Engineer: The target is an Rrf2 family transcriptional regulator from unclassified Candidatus Omnitrophota. Its site is mostly helical, with hydrophobic patches, charged residues and adjoining loops.

Target sequence: MRISARCDYACKALLELTLYWPNKKPVQLHTISDHQGIPTKYLVHILIQLKRMGLIESIRGKQGGYNLTKHPNEITLGEVIRDTGGPLLPLAKTVAKSKSAFASIWEEVEGAMAKVLDKVTFEDIVNKVRDKERALIYQI

Starting minibinder, 63 residues: NSLSSSDKIEKFLKESYKIIMKKFKKLLKKYKGNEELYKQLKEARENFKDLYEYVMKLMNGAQ

The predicted pose of the binder on its target:
Amino acid sequence: MRISARCDYACKALLELTLYWPNKKPVQLHTISDHQGIPTKYLVHILIQLKRMGLIESIRGKQGGYNLTKHPNEITLGEVIRDTGGPLLPLAKTVAKSKSAFASIWEEVEGAMAKVLDKVTFEDIVNKVRDKERALIYQI
Amino acid sequence: NSLSSSDKIEKFLKESYKIIMKKFKKLLKKYKGNEELYKQLKEARENFKDLYEYVMKLMNGAQ
Repeated sequence: MRISARCDYACKALLELTLYWPNKKPVQLHTISDHQGIPTKYLVHILIQLKRMGLIESIRGKQGGYNLTKHPNEITLGEVIRDTGGPLLPLAKTVAKSKSAFASIWEEVEGAMAKVLDKVTFEDIVNKVRDKERALIYQI
Repeated sequence: NSLSSSDKIEKFLKESYKIIMKKFKKLLKKYKGNEELYKQLKEARENFKDLYEYVMKLMNGAQ
């Protein structure tokens, strides 16, 4: 599997929070865990990382949980993947250090990928998910 | 006949995939004689393909 579990769970947690946007009540940890199939202990670490990235906030108390800190159209898929999974195009460190022409090729391809992924927001993803769900409801 | 915003992002992703895959094809041809770079470019192409498939899977709401 080329996408790490950390990256996958981070994207799924953000997708879940985006589904509730703009919610007035925080989304509870167990809701995210149950709906996205993320082990609770692992999800705690994911949410800590997402909070460090400034993408979510935690609310204390019995009515507590998690909210996005900003509109999902401001959260790009590219930034999440980079911060949870490393560079968009992993490069062998020995090759990157040894050749400037090779580094230039890598920068060109990685830049093209980043340009694409940095235009895809979590709002875009949820809109597509909802459109697909509506299409399925109207079948038969 | 305008595309919905969700259809526009899907079209953008598909067109971008084609463009980047063409870049990989050109690079693989150009560097066929460099065994280490060729191997790294092939691995990068496969990683990109898996990433694209992951993004499309997210947009389908798969769990």

How do they meet?

Analyst: Every structure and binding effect here is computed, not measured. Binder helix 1 runs along the target from Ile105 to Asp131. Helix 2 covers target Phe102, Trp106 and Met113, and also reaches Arg2, Ile3 and Asp8 near the target's N-terminus.

Engineer: Each step mutates the incumbent, the best binder so far. Is Gln40→Ser/Tyr54→Pro enhancing, neutral or detrimental for affinity?

Analyst: Strongly detrimental, by prediction. In helix 2, Ser40 gains a hydrogen bond to target Thr94, but Pro54 gives up tyrosine's contact with target Ile3 and hydrogen bond to Asp8. Proline also disrupts helices, making it the likelier cause.

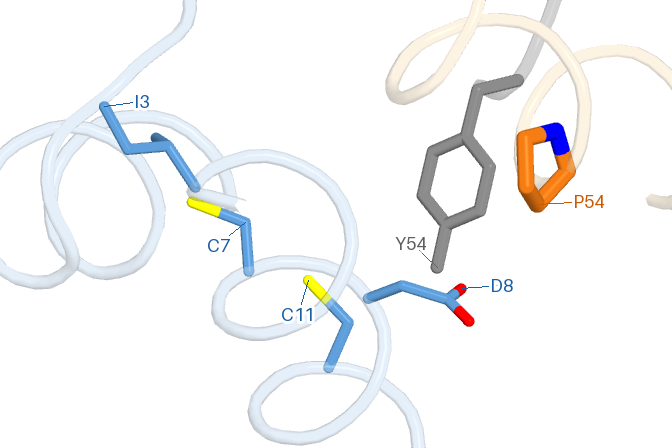
Tyr54→Pro near target Ile3 and Asp8, with the old side chain gray, the new one orange and target residues blue. These views use one predicted model apiece and draw its polar contacts as dashes; a bond that most other predictions lack is treated as absent in the text.

Engineer: True or false: Ser5→Lys/Ile9→Met binds less tightly than the incumbent.

Analyst: False; predicted binding is roughly equal. In helix 1, Lys5 finds no lasting partner, and Met9, hydrophobic like isoleucine, meets the same target residues, Val120 and Asp124. The starting design stays.

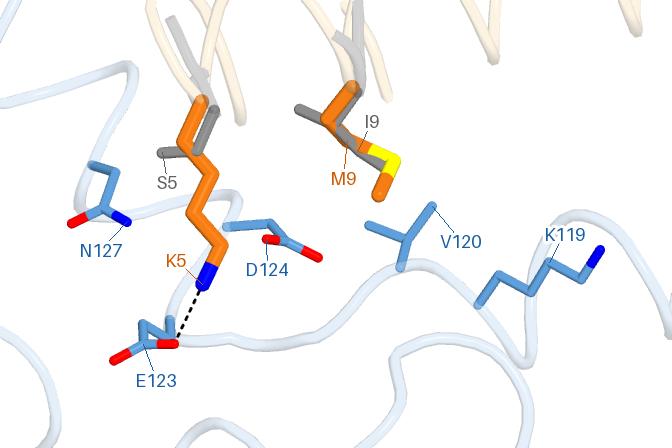
Ile9→Met and Ser5→Lys with target Val120, Asp124 and Asn127.

Engineer: Would Glu10→Asp/Leu27→Glu/Met59→Arg cost some binding?

Analyst: Yes, a loss is predicted. Asp10 keeps the salt bridge to target Lys128, but binder Asp7 loses its own. Glu27 and Arg59 put charges against target Ile105 and Ile125, respectively, which may outweigh arginine's new hydrogen bond to the target backbone.

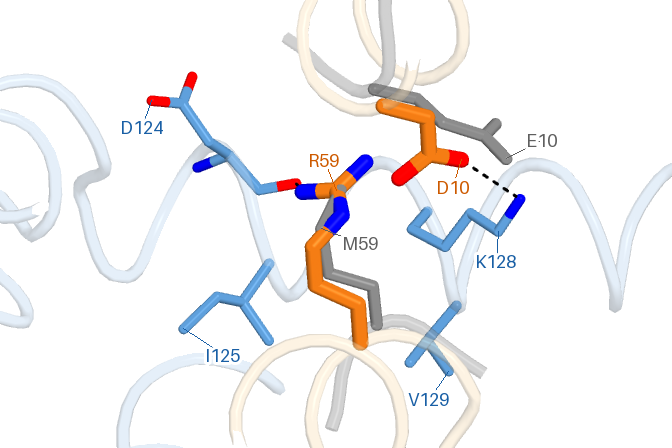
Met59→Arg and Glu10→Asp with target Asp124, Ile125 and Lys128.

Engineer: What is your verdict on Ile19→Glu/Leu37→Phe/Asn47→Tyr?

Analyst: Favourable; predicted binding goes up, and this becomes the incumbent. In helix 2, Phe37 extends beyond target Phe102 to Ile105 and Trp106. Tyr47 trades a hydrogen bond with target Arg2 for broader contact, adding Ile3, Leu89, Pro90 and Met113. Glu19 has no steady partner. The rings plausibly bury more hydrophobic surface, though no mutation is isolated here.

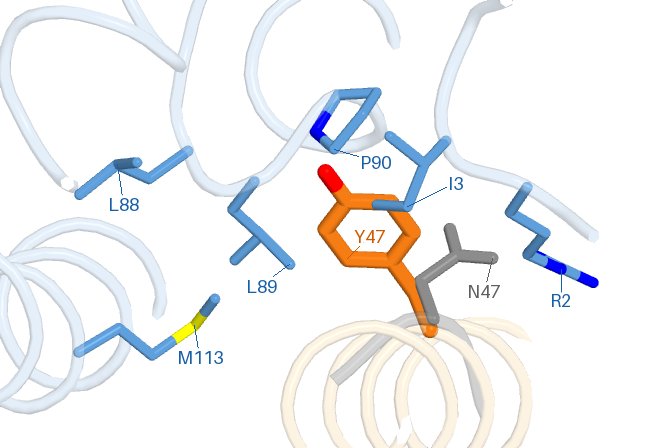
Asn47→Tyr with target Arg2, Ile3, Leu89, Pro90 and Met113.

Engineer: Which way does binding move with Phe37→Leu/Glu43→Trp?

Analyst: Nowhere; the prediction stays flat, so neither is kept. Leu37 lets go of target Ile105, while Trp43 reaches target Pro90 and Leu91, where glutamate only grazed Arg2. A loss and a gain may cancel, or both may be small.

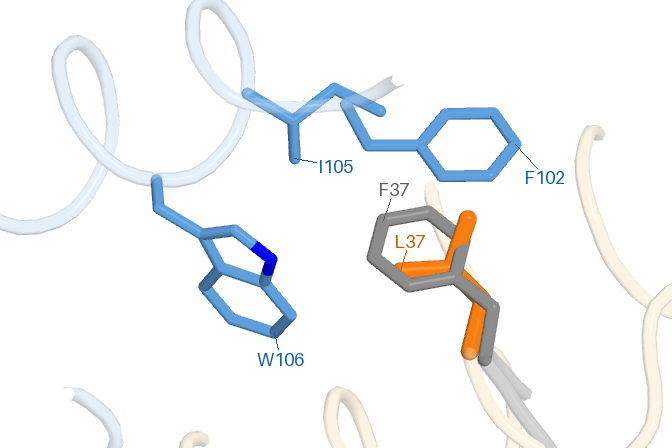
Phe37→Leu with target Phe102, Ile105 and Trp106.

Engineer: For Leu51→Tyr, give the direction of any change.

Analyst: No change is predicted, and leucine stays. This helix 2 tyrosine retains target Ile3 and Leu117, adds Ile81, Leu88 and Met113, and hydrogen-bonds to the Leu88 backbone. The cost of burying its hydroxyl may offset those additions.

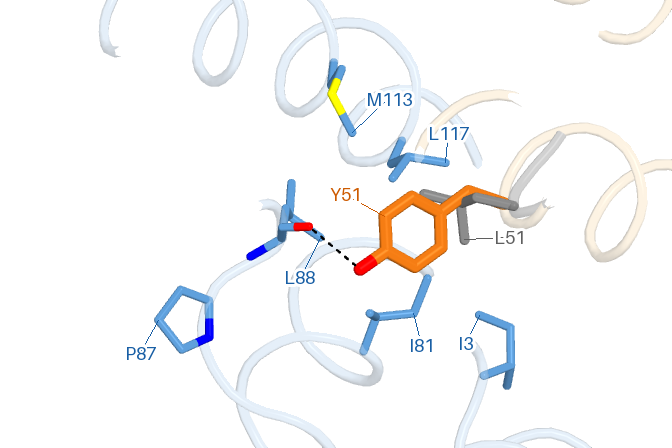
Leu51→Tyr with target Ile3, Ile81, Leu88 and Leu117.

Engineer: How would you classify Ile9→Phe?

Analyst: Neutral for computed affinity, so it is dropped. The ring meets target Val120 and Asp124 just as isoleucine does, while binder Leu13 loses touch with that valine. Extra bulk seems to buy nothing.

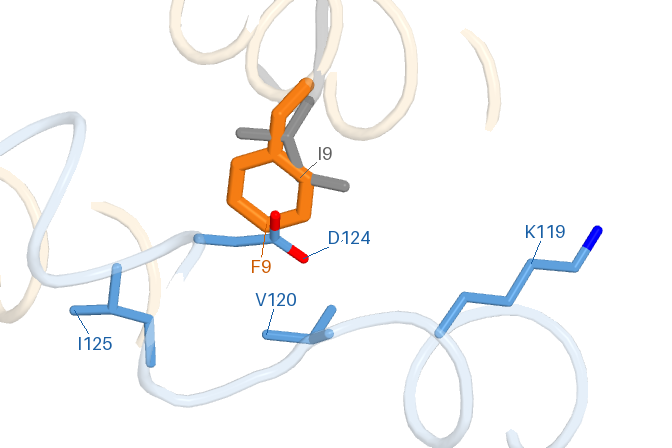
Ile9→Phe with target Val120 and Asp124.

Engineer: True or false: Leu13→Ile/Leu51→Phe holds the target less tightly than the incumbent.

Analyst: True, as modelled. Ile13 still meets target Val120, and Phe51 keeps target Ile3 while exchanging Leu117 for Ile81. These contacts hardly explain the loss; isoleucine's weaker preference for helices might contribute.

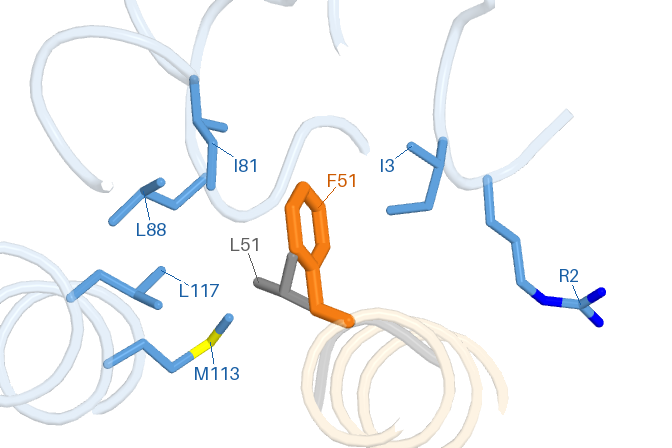
Leu51→Phe with target Ile3, Ile81 and Leu117.

Engineer: Would Asn34→Asp/Gln40→Glu/Leu51→Tyr sacrifice any binding?

Analyst: No; predicted binding is retained, and the incumbent stands. Asp34, in the binder's loop, gains a salt bridge to target Lys99. Glu40 and Tyr51 hydrogen-bond to the target backbone at Thr94 and Leu88, while binder Leu41 loses target Trp106. The new polar pairs may do little more than replace bonds to water.

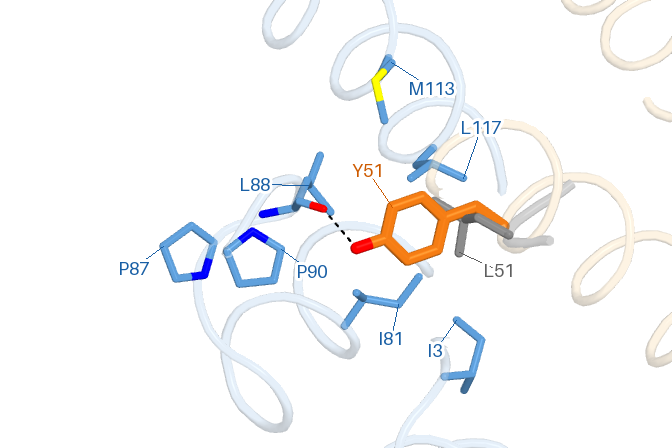
Leu51→Tyr with target Ile81, Leu88 and Met113.

Engineer: What verdict does Phe48→Trp get?

Analyst: Favourable; computed binding rises, and Trp48 is carried forward. This helix 2 residue keeps target Met113 and now reaches Val116. As the only mutation it earns the credit, probably because its larger ring covers more of that hydrophobic surface.

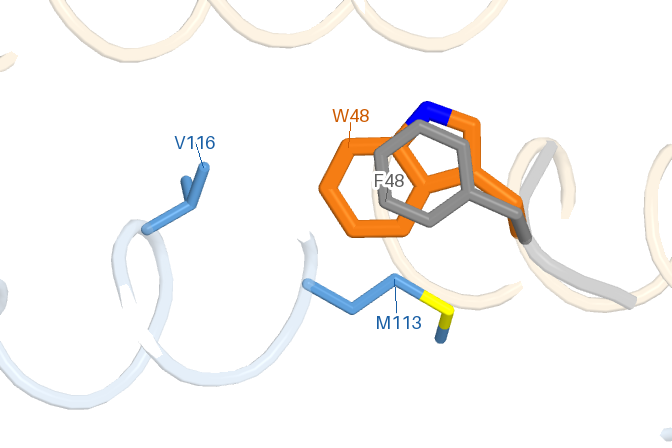
Phe48→Trp with target Met113 and Val116.

Engineer: Where does binding go with Leu13→Asn/Tyr54→Gly?

Analyst: Sharply downward, in the prediction. Polar Asn13 only brushes target Val120, which leucine rested against. Gly54 abandons target Ile3 and Cys11 and the hydrogen bonds to Asp8. Both remove hydrophobic contact, and both may loosen their helices.

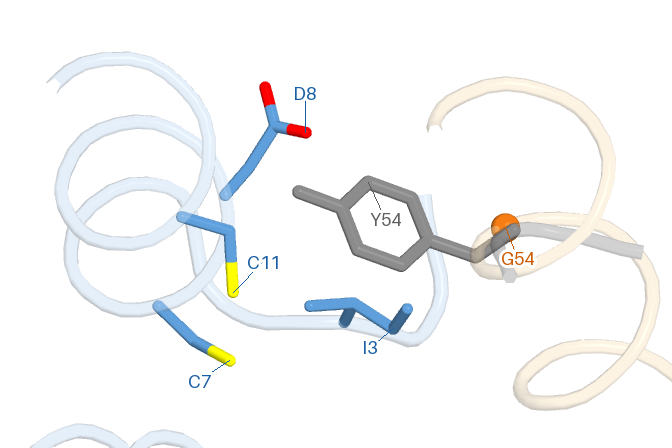
Tyr54→Gly with target Ile3, Asp8 and Cys11.

Engineer: Indicate the direction of any change for Ser6→Glu/Ile9→Asn/Tyr54→Phe.

Analyst: Downward: predicted binding deteriorates greatly. Glu6 loses serine's contacts, including the hydrogen bond to target Asp131, and Asn9 loses target Val120. Phe54 preserves the ring contacts but lacks the hydroxyl for bonding to target Asp8. Any of these could matter.

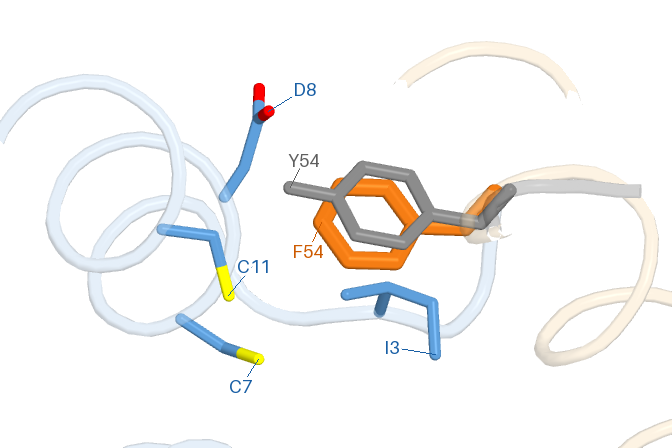
Tyr54→Phe with target Ile3, Asp8 and Cys11.

Engineer: Classify Leu51→Tyr/Ala62→Gly: enhancing, neutral or detrimental?

Analyst: Enhancing, by prediction, and both join the incumbent. Tyr51 again adds target Ile81 and Leu88, with the backbone hydrogen bond. Gly62, in the binder's tail, only skims target Lys12 and Leu15. Since Tyr51 alone makes no difference earlier, the gain may depend on Gly62 or on having Trp48 nearby.

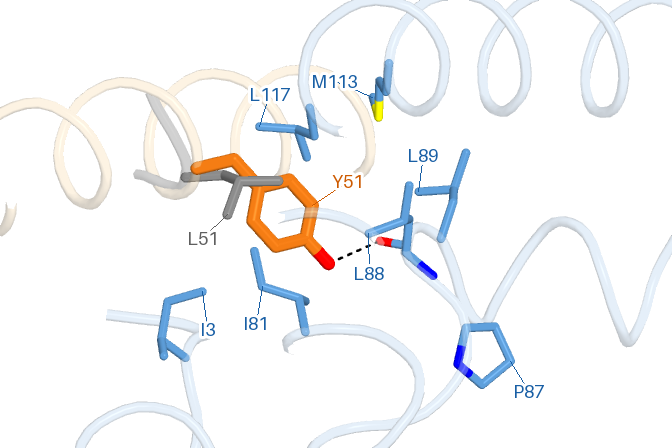
Leu51→Tyr with target Ile3, Ile81, Leu88 and Leu117.

Engineer: True or false: Glu43→Leu binds less tightly than this incumbent.

Analyst: False; modelled binding is about equal, so glutamate stays. Leucine replaces a glancing contact with target Arg2 by settling against Leu91, perhaps too near the interface's edge to matter.

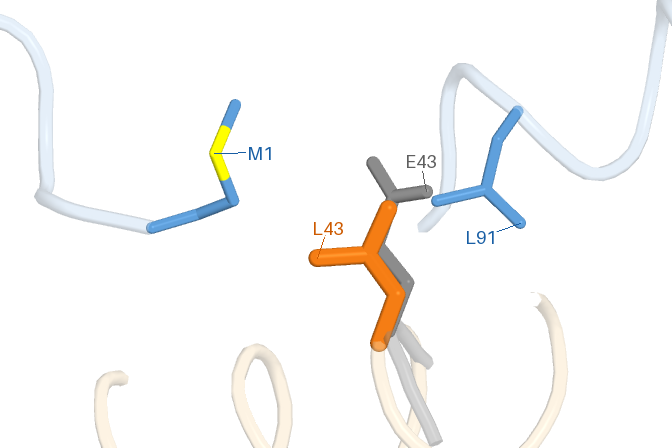
Glu43→Leu with target Met1 and Leu91.

Engineer: Would Phe24→Leu cost the binder some of its hold?

Analyst: No; binding is expected to be retained, though without a gain phenylalanine stays. The smaller helix 1 residue keeps target Val109 but loses Met113. Binder Ile20 picks up that methionine, possibly compensating.

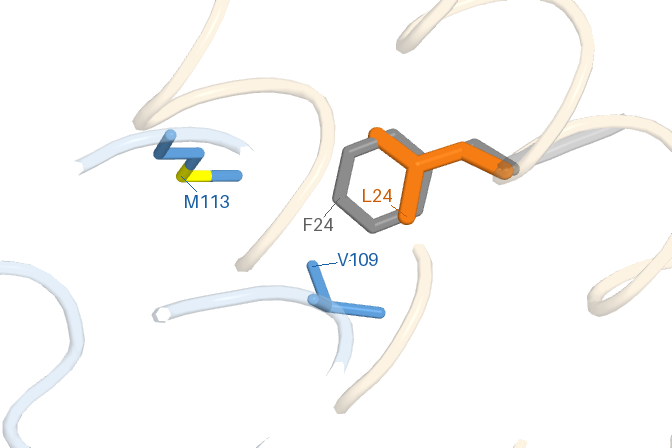
Phe24→Leu with target Val109 and Met113.

Engineer: And your verdict on Tyr47→Gln?

Analyst: Neutral; predicted binding is flat, and tyrosine remains. Glutamine leaves target Arg2, Leu89 and Pro90 for Met1, while binder Tyr51 gains target Met113. The ring at 47 therefore looks dispensable, at least in this incumbent.

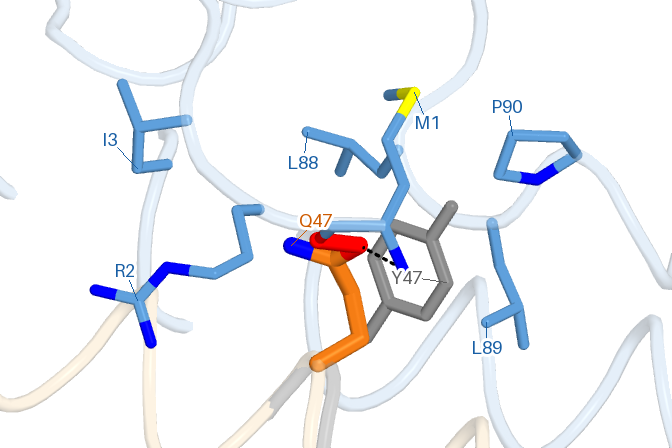
Tyr47→Gln with target Met1, Arg2, Leu89 and Pro90.

Engineer: Which direction does binding take with Phe12→Met/Ile20→Lys/Lys57→Ile?

Analyst: Downward, as computed. Met12 loses target Val116, and Lys20 brings a charge against target Ala112. Ile57 removes a like-charge pairing with target Lys12, but poorer hydrophobic contact along helix 1 may outweigh that relief.

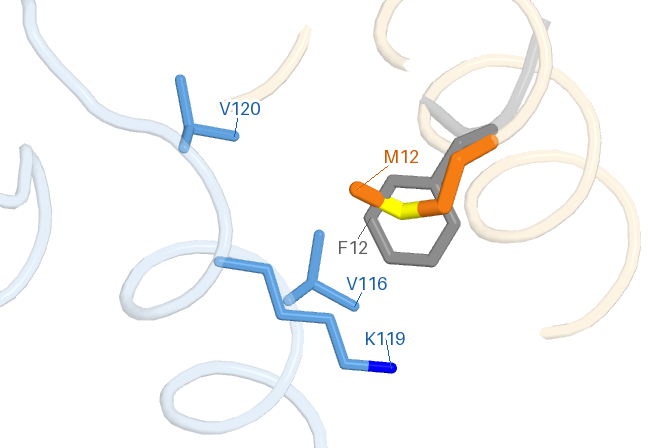
Phe12→Met with target Val116 and Lys119.

Engineer: For Tyr31→Ser/Phe37→Tyr/Tyr51→Trp, what is the direction of any change?

Analyst: Downward: modelled binding weakens. Ser31 loses target Phe102 and Ile105, and Tyr37 loses target Ile105 and Trp106. Trp51 keeps the hydrogen bond to target Leu88 while swapping Leu117 for Cys7. Uncovering the patch around target Ile105 is a plausible cause.

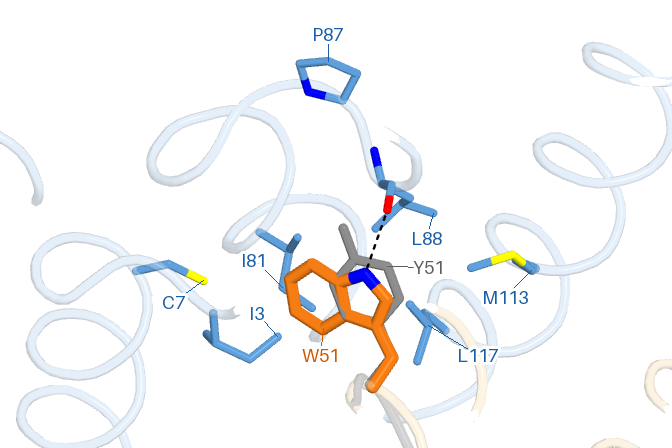
Tyr51→Trp with target Ile3, Cys7, Ile81 and Leu88.

Engineer: Which design is best overall?

Analyst: The one carrying Ile19→Glu/Leu37→Phe/Asn47→Tyr/Phe48→Trp/Leu51→Tyr/Ala62→Gly. It is predicted to bind far better than the start, with a confidently modelled interface.

Final sequence: NSLSSSDKIEKFLKESYKEIMKKFKKLLKKYKGNEEFYKQLKEAREYWKDYYEYVMKLMNGGQ

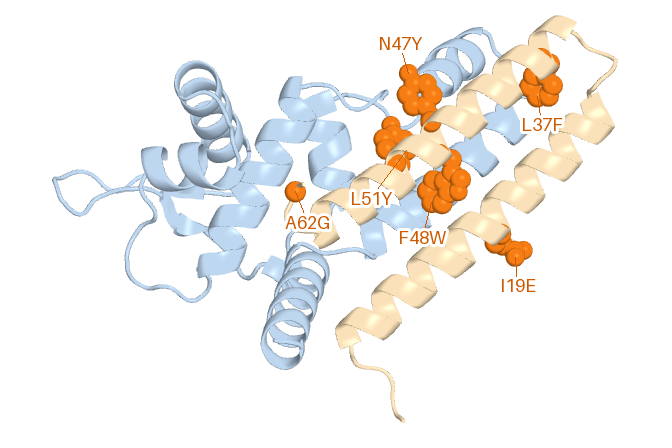
The final complex, with the target pale blue, the binder pale orange and side chains that differ from the start as orange spheres.

Engineer: So what does this target want from a binder?

Analyst: The predictions favor broad hydrophobic coverage, with aromatics on helix 2. The clearest case is binder Trp48 against target Met113 and Val116. Binder Tyr31 and Phe37 cover the patch around target Phe102 and Ile105. Tyr51 suits target Leu88 and its backbone, though a gain appears only in combination. Tyr54 offers both a ring and hydrogen bonding to target Asp8; every step replacing it fares far worse, always alongside other mutations.

On helix 1, they favor keeping binder positions 9, 12, 13, 20 and 27 hydrophobic, with Ser6 bonding to target Asp131 and acidic residues facing target Lys128. Binder positions 24, 43 and 47 tolerate the alternatives tried. The combined mutations suggest avoiding proline or glycine at 54, charges against hydrophobic target residues, and small polar replacements for nonpolar contacts. Extra contacts alone do not guarantee better predicted binding.